Designing a minibinder for an archaeal dihydroneopterin aldolase/epimerase domain

The target is a dihydroneopterin aldolase/epimerase domain-containing protein from Archaea, possibly represented here by just one domain.

Target sequence: MKWRVGLEAYEVNAVHGYYDREHEAPQPFIFTVWATLAGNGRIEALEETLNYADIQIAIDEVMHNAPQPIRLMEEMAQGIVDRLAEFAAIASLSIRIEKPNAPLPHPGGLPAIEVLWHRD

The site centres on a target helix bearing hydrophobic Ala53 and Ile57, acidic Asp54, Asp60 and Glu61, and polar Gln56, His64 and Asn65. It also takes in the strand from Tyr10 to Ala14 and stretches around Val15, Glu24 and Pro67.

Starting binder sequence: GRERVPYVLRQAEASAEQAEKQLRGYFGRAYRSGRPQDRENAEQYARAVIRIVRRILERLEEAIAEQ

Predicted structure:
């Protein structure tokens, strides 16, 4: 028995982006995070799992504790991985970040990145 | 530099809005359920908000010192 725990479509407004004009106001970023747990059976203790508060806190810390604007969503994702990887219960992570208000040359499309991480 | 103070203030505003929304949700769930775990989650999230606010204040002090 293999467990995944996750949080889908968590929206955070923050002042980030590649272009300097994006740093003049917050914009939404949408996070979907799934963690595969390291155990192979029943969950019997809290340290064997992850709760949704841990996921939201990791995201909020990256998005609102950055000393400078984060320019790339890949940097956001790396920061979230760095924080969640500290939880021994996690064997792997899938993180998707969507930027619905991204400045695109033409209407349409949803810019997004995804990272897949595995513990060695 | 000089743009650091306005940036810190804009980020502080966004952080405060997020915190207000999320704290309302966490404490609302804890109140409605009465479960100890929901209260613990709300308190855990609130402590994270406190950490974020303290860091924002530190960054504001640093930005002022750079002017």
């Amino acid at each position: 028995m293999k467990w995944r725990v996750g949080l889908e479509a968590y929206e955070v407004n923050a002042v980030h982006g590649y272009y300097d004009r994006e740093h003049e106001a917050p914009q939404p970023f949408i996070f979907t995070v799934w963690a595969t747990l390291a155990g192979n059976g029943r969950i019997e203790a809290l340290e064997e799992t992850l709760n949704y508060a841990d996921i939201q806190i990791a995201i909020d810390e990256v998005m609102h504790n950055a000393p400078q604007p984060i320019r790339l969503m890949e940097e956001m994702a790396q920061g979230i991985v760095d924080r969640l990887a500290e939880f021994a219960a996690i064997a792997s992570l899938s993180i998707r970040i969507e930027k619905p208000n991204a400045p695109l040359p033409h209407p349409g499309g949803l810019p997004a990145i995804e990272v897949l991480w595995h513990r060695d | 530099g000089r743009e650091r103070v306005p940036y810190v203030l804009r980020q502080a505003e966004a952080s405060a809005e997020q915190a207000e929304k999320q704290l309302r949700g966490y404490f609302g769930r804890a109140y409605r359920s009465g479960r100890p775990q929901d209260r613990e989650n709300a308190e855990q999230y609130a402590r994270a908000v406190i950490r974020i606010v303290r860091r924002i204040l530190e960054r504001l002090e640093e930005a002022i010192a750079e002017q």

This 67-residue minibinder meets the site with two helices. Every edit is made to the binder, and each trial starts from the best design so far, called the baseline. All structures and effects described here come from computer predictions, not measurements.

Trial 1. What happens to binding with p.Tyr45Lys, which replaces a second-helix tyrosine that rests on target Ile57 and Asp60 and hydrogen-bonds to the latter? Prediction: Binding probably deteriorates sharply. The binder can no longer be placed reliably. Lysine's charge might suit the aspartate, but apparently cannot substitute for the ring.

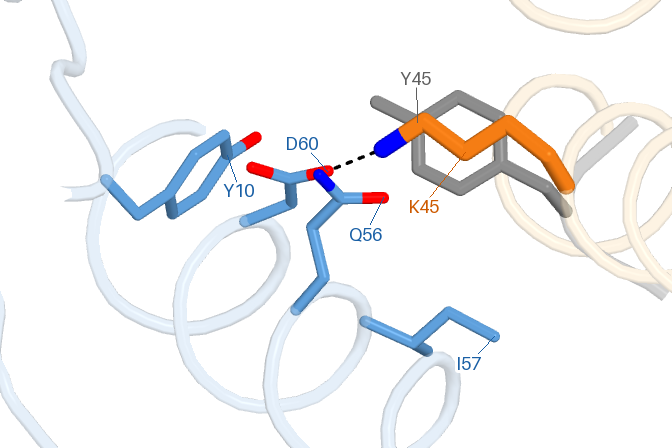
The p.Tyr45Lys edit, with the old side chain gray, the new one orange, and target Tyr10, Gln56, Ile57 and Asp60 blue. These views use one predicted model apiece and draw its polar contacts as dashes; the discussion ignores those that don't recur across predictions.

Trial 2. In the first helix, binder Gln18 hydrogen-bonds to target Tyr10 and the Glu11 backbone, and touches Val12 and His64. Does p.Gln18Met weaken or strengthen the grip? Prediction: It weakens it. Methionine lies against target Asp60 and His64 without either hydrogen bond, suggesting that packing alone is insufficient here.

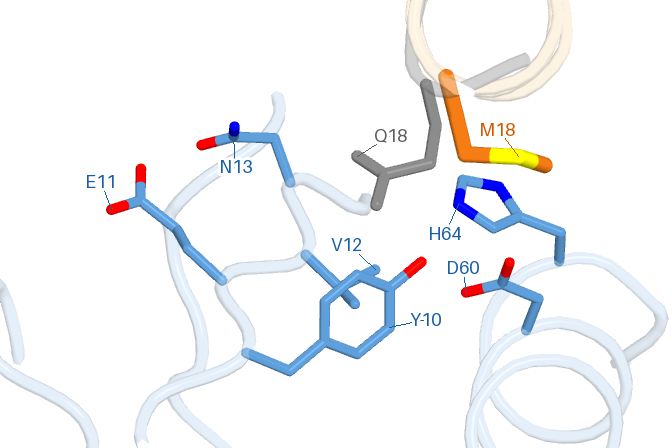
The p.Gln18Met edit with target Tyr10, Glu11, Asp60 and His64.

Trial 3. How does p.Tyr45Val, removing the ring beside target Ile57 and Asp60, compare with the baseline? Prediction: It probably underperforms. Valine retains contact with Ile57 but not Asp60. That remaining hydrophobic contact may explain why it costs less than lysine.

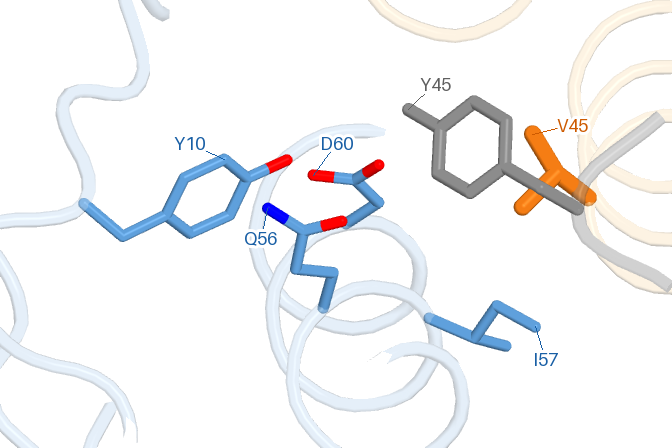
The p.Tyr45Val edit with target Ile57 and Asp60.

Trial 4. What happens when p.Gln18Glu puts an acid in place of the amide bonded to target Tyr10 and Glu11? Prediction: Binding probably deteriorates greatly. No dependable arrangement of the complex emerges. Charged glutamate cannot donate a side-chain hydrogen bond and may be repelled by target Asp60.

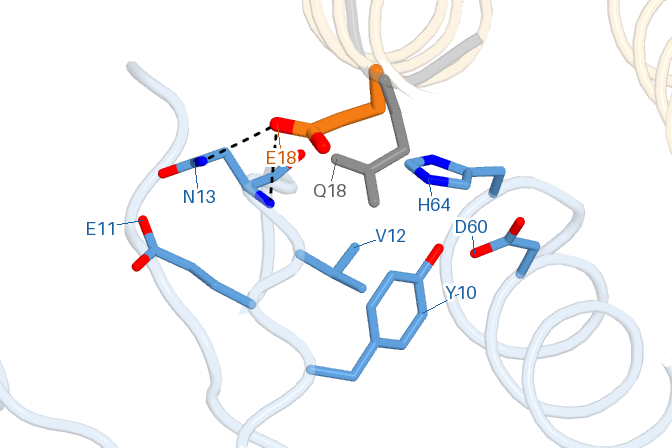
The p.Gln18Glu edit with target Tyr10, Glu11 and Asp60.

Trial 5. Does p.Gln18His, replacing that same glutamine beside the target strand, weaken or strengthen the grip? Prediction: It strengthens it, and the edit joins the baseline. Histidine hydrogen-bonds to target Tyr10 and Asp60 while nestling against Tyr10, Val12 and His64. Its two ring nitrogens plausibly let it bridge strand and helix.

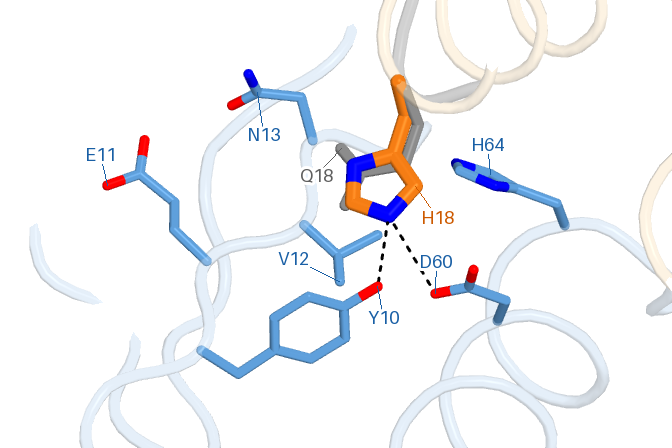
The p.Gln18His edit with target Tyr10, Val12, Asp60 and His64.

Trial 6. Binder Tyr7 lies against target Val15, Gln68 and Pro69, while binder Arg10 bonds to the backbone of target His23 and Glu24. How do p.Tyr7Lys and p.Arg10Asn fare together? Prediction: They probably fall far below the baseline. The lysine only grazes His23, and the asparagine keeps just the Glu24 bond. Lost aromatic packing and shorter reach could both contribute.

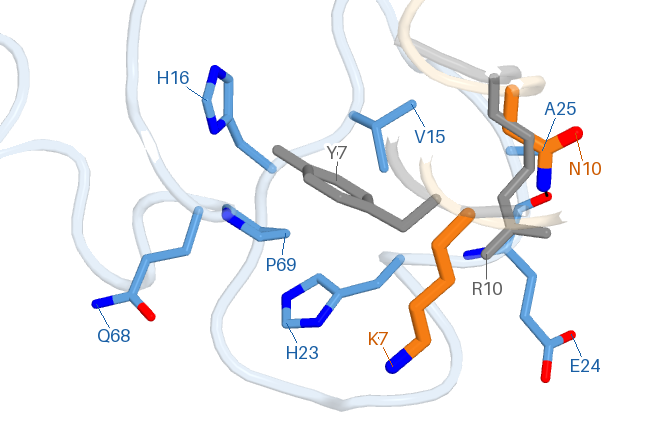
The p.Tyr7Lys and p.Arg10Asn edits with target Val15, His23, Glu24 and Pro69.

Trial 7. Binder Arg4 has no stable target partner, while binder Arg59 bonds to the backbone of target Asn65 and Ala66 and touches Asn65 and Pro67. What happens with p.Arg4Tyr plus p.Arg59Lys? Prediction: Binding probably deteriorates sharply. The tyrosine merely brushes Pro67, and the lysine keeps Ala66 and Pro67. Losing Asn65 may matter, but neither edit is tested alone.

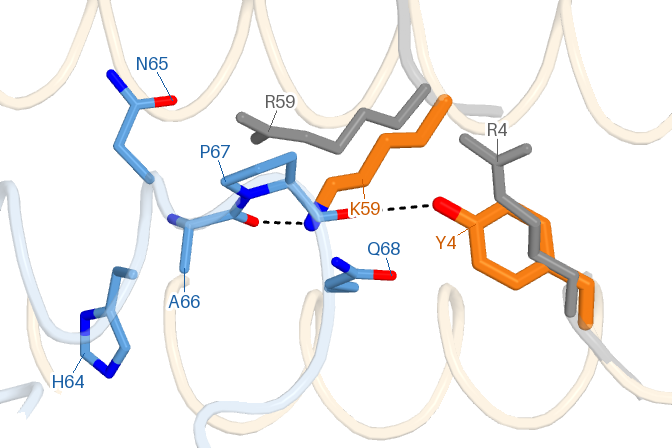
The p.Arg4Tyr and p.Arg59Lys edits with target Asn65, Ala66 and Pro67.

Trial 8. Binder Tyr26, in the first helix, leans on target Ala53 and Gln56 and hydrogen-bonds to the latter. Does p.Tyr26Ile loosen or tighten the grip? Prediction: It loosens it greatly. Isoleucine makes no lasting target contact, probably because it is too short.

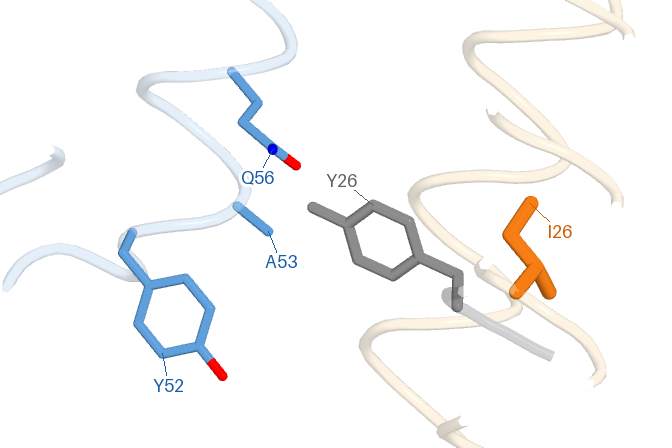
The p.Tyr26Ile edit with target Tyr52, Ala53 and Gln56.

Trial 9. How does p.Tyr26Arg, replacing the same partner of target Ala53 and Gln56, compare with the baseline? Prediction: It probably underperforms by a wide margin. Arginine bonds to Gln56 but lacks the ring's packing, so a hydrogen bond alone seems inadequate.

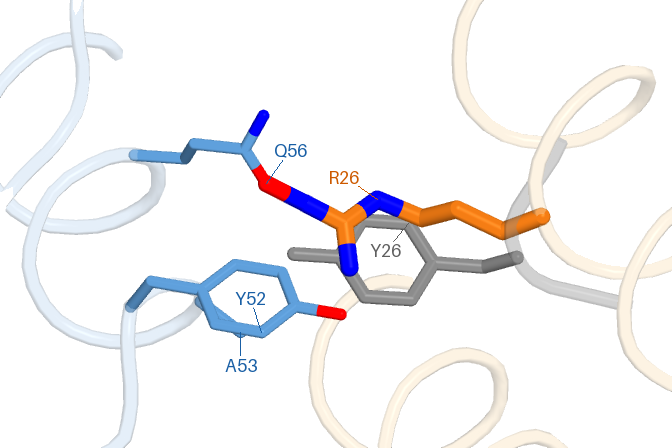
The p.Tyr26Arg edit with target Tyr52, Ala53 and Gln56.

Trial 10. In the second helix, binder Gln44 hydrogen-bonds to target Asp54 and touches Ile57. What happens with p.Gln44Lys? Prediction: Binding probably improves, and the edit is carried forward. Lysine forms a salt bridge with Asp54 and still touches Ile57. A positive tip on a hydrocarbon stem likely suits this acidic and hydrophobic pair.

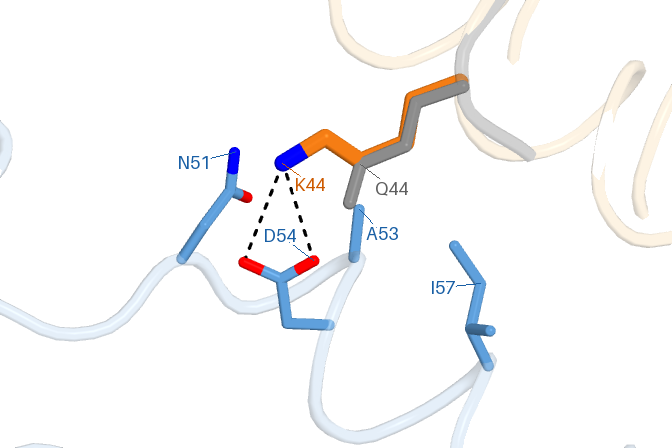
The p.Gln44Lys edit with target Asp54 and Ile57.

Trial 11. Binder Gln11 bonds to the backbone of target His64 and Ala66, and binder Ile52 sits against target Asp60, Glu61 and His64. Do p.Gln11Arg and p.Ile52Val together weaken or strengthen the grip? Prediction: They weaken it greatly. The arginine touches target Val15 and keeps the Ala66 bond, while the valine reaches only His64. Binder Tyr7 and Arg59 also lose packing, suggesting a wider disturbance that cannot be assigned to either edit.

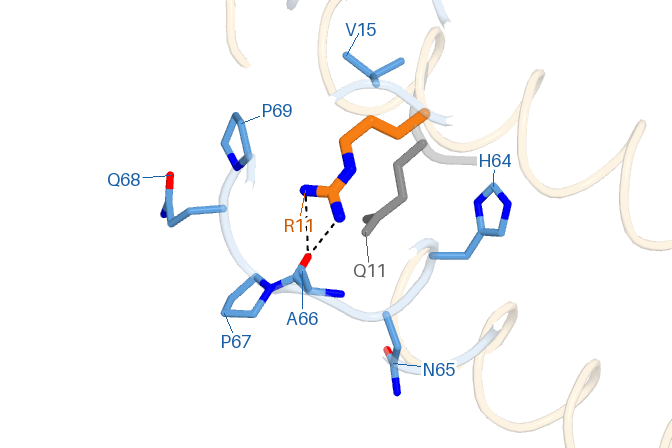
The p.Gln11Arg edit with target Val15, His64 and Ala66.

Trial 12. How does p.Gln11Gly fare, removing the side chain bonded to the backbone of target His64 and Ala66? Prediction: It probably underperforms the baseline. Glycine makes only faint contact with target Val15. The missing bonds, and perhaps glycine's poor fit in helices, could account for this.

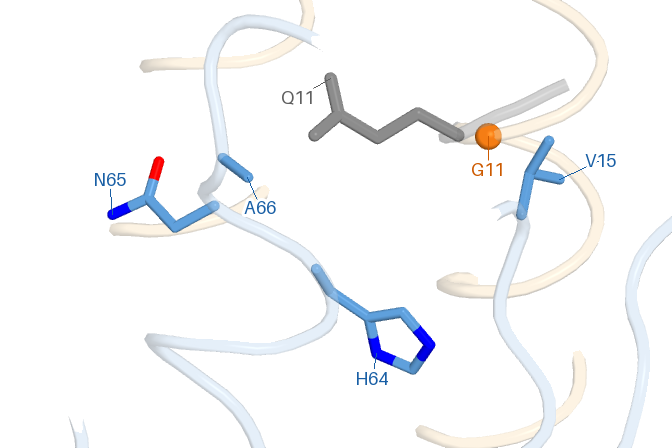
The p.Gln11Gly edit with target Val15, His64 and Ala66.

Trial 13. What happens when p.Ala14Arg enlarges the small first-helix residue facing target Pro26? Prediction: Binding probably deteriorates severely. The arginine still meets Pro26, but binder Arg10 loses its bond to the target Glu24 backbone. Crowding is possible, though the contacts hardly explain so large a drop.

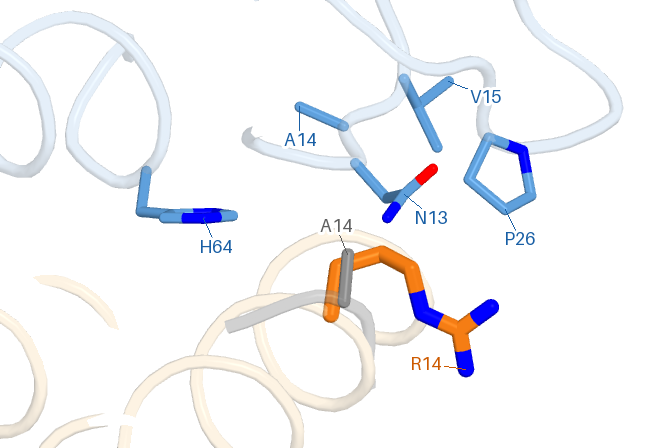
The p.Ala14Arg edit with target Asn13, Val15 and Pro26.

Trial 14. Binder Asn41 bonds to target Asn51 and touches Ala53, while binder Arg59 now bonds to target Asn65 and touches Pro67. Do p.Asn41Trp and p.Arg59Asn weaken or strengthen the grip? Prediction: They strengthen it, and both enter the baseline. The tryptophan rests on Asn51, and the new asparagine keeps Pro67 and a bond to the Asn65 backbone. Binder Arg4 gains a bond to the target Pro67 backbone, and binder Gln11 reaches target Ala14 and His16. These shifts may help, but the credit belongs to the pair.

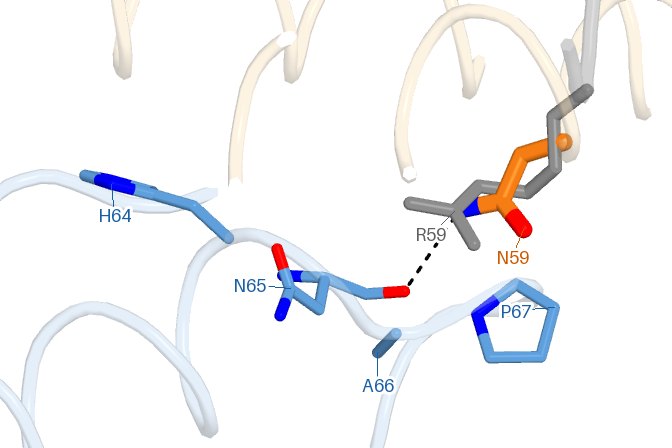
The p.Arg59Asn edit with target Asn65 and Pro67.

Trial 15. Binder Tyr26 still touches target Ala53 and bonds to Gln56. How does p.Tyr26Leu compare with the baseline? Prediction: It probably does far worse. Leucine finds no steady partner, apparently lacking both the reach and the polar tip.

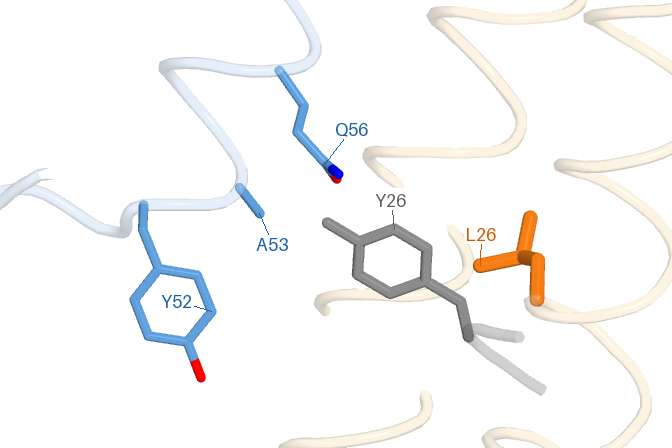
The p.Tyr26Leu edit with target Tyr52, Ala53 and Gln56.

Trial 16. What happens when p.Tyr26Phe keeps the ring but removes the hydroxyl bonded to target Gln56? Prediction: Binding probably deteriorates greatly. Phenylalanine holds no persistent contact, even with target Ala53, suggesting that the hydroxyl anchors the ring.

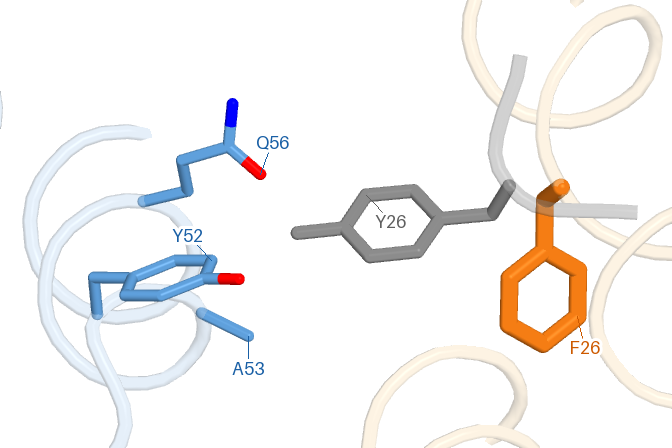
The p.Tyr26Phe edit with target Tyr52, Ala53 and Gln56.

Trial 17. Binder Tyr7 covers target Val15 and Pro67 through Pro69, bonding to the backbone of Ala66 and Gln68, while binder Trp41 touches target Asn51. Do p.Tyr7Trp and p.Trp41Asn weaken or strengthen the grip? Prediction: Neither, it is essentially unchanged, and the baseline stays. The new tryptophan keeps that packing, adds target His23 and bonds to the Val15 backbone. The asparagine bonds to Asn51 and touches target Ala53. Both edits may be tolerated, or their effects may cancel.

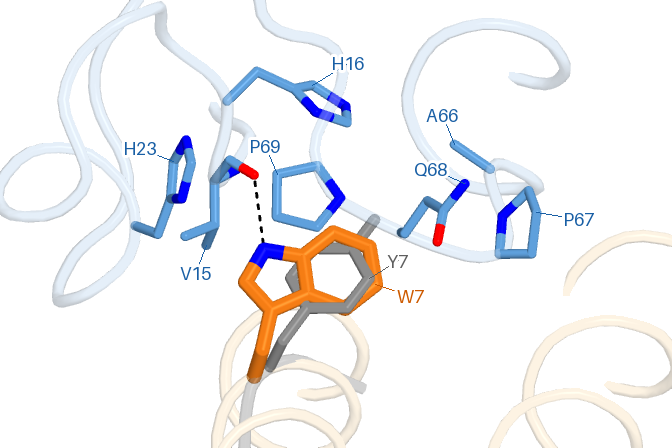
The p.Tyr7Trp edit with target Val15, His23, Pro67 and Pro69.

Trial 18. How does p.Arg55Ser fare, shortening a second-helix residue that lies against target Asn65? Prediction: It probably matches the baseline, which is retained. Serine still touches Asn65, so arginine's length and charge seem dispensable.

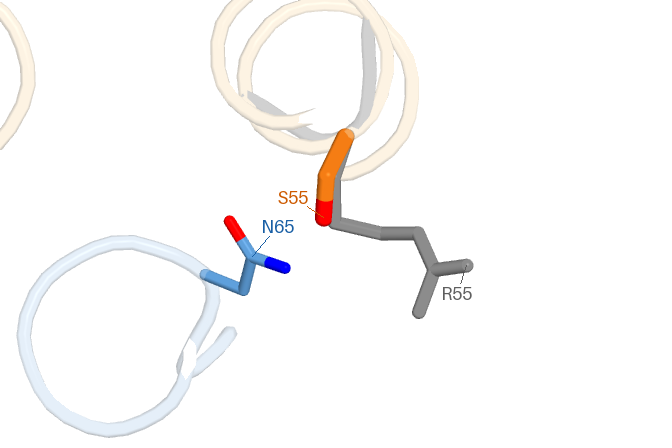
The p.Arg55Ser edit with target Asn65.

Trial 19. What happens when p.His18Glu replaces the ring bridging target Tyr10 and Asp60? Prediction: Binding probably deteriorates sharply. The binder's placement becomes uncertain, as in trial 4, again consistent with repulsion from Asp60.

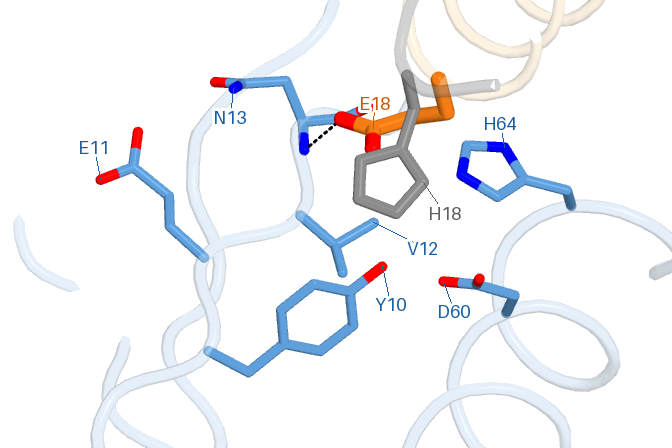
The p.His18Glu edit with target Tyr10, Val12, Asp60 and His64.

The best design overall comes from trial 14. It carries p.Gln18His, p.Asn41Trp, p.Gln44Lys and p.Arg59Asn, and its confidently predicted interface ranks far above that of the start.

Final binder sequence: GRERVPYVLRQAEASAEHAEKQLRGYFGRAYRSGRPQDREWAEKYARAVIRIVRRILENLEEAIAEQ

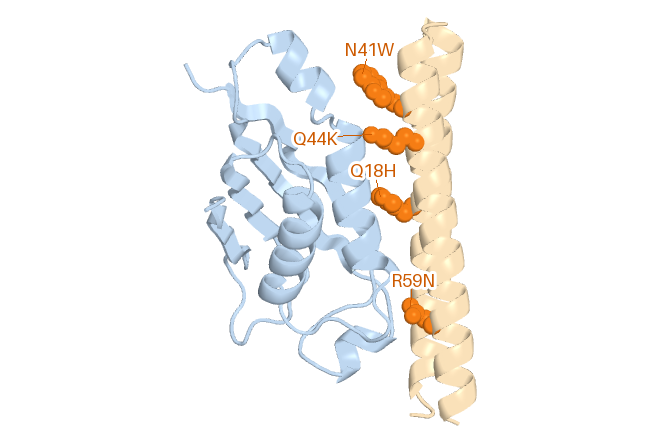
The whole final complex, with the target pale blue, the binder pale orange, and side chains that differ from the start as orange spheres.

The predictions favor side chains that combine packing with a polar bond. These include binder His18 between target Tyr10 and Asp60, binder Tyr26 at target Ala53 and Gln56, and binder Tyr45 at target Ile57 and Asp60. They also favor a positive charge at binder position 44, opposite target Asp54. Binder Arg51 pairs similarly with target Glu61, though it is never varied.

Near the target loops, binder position 11 appears to want a hydrogen-bonding side chain such as glutamine, and position 14 a small one. Support for an aromatic at binder position 7, and for binder Arg10, Ile52 and Trp41 with Asn59, comes only from paired edits. Position 55 tolerates serine.

The predictions argue against glutamate or methionine at binder position 18, glycine at 11, arginine at 14, and lysine or valine at 45. At position 26, they favor tyrosine over every alternative tried, even phenylalanine.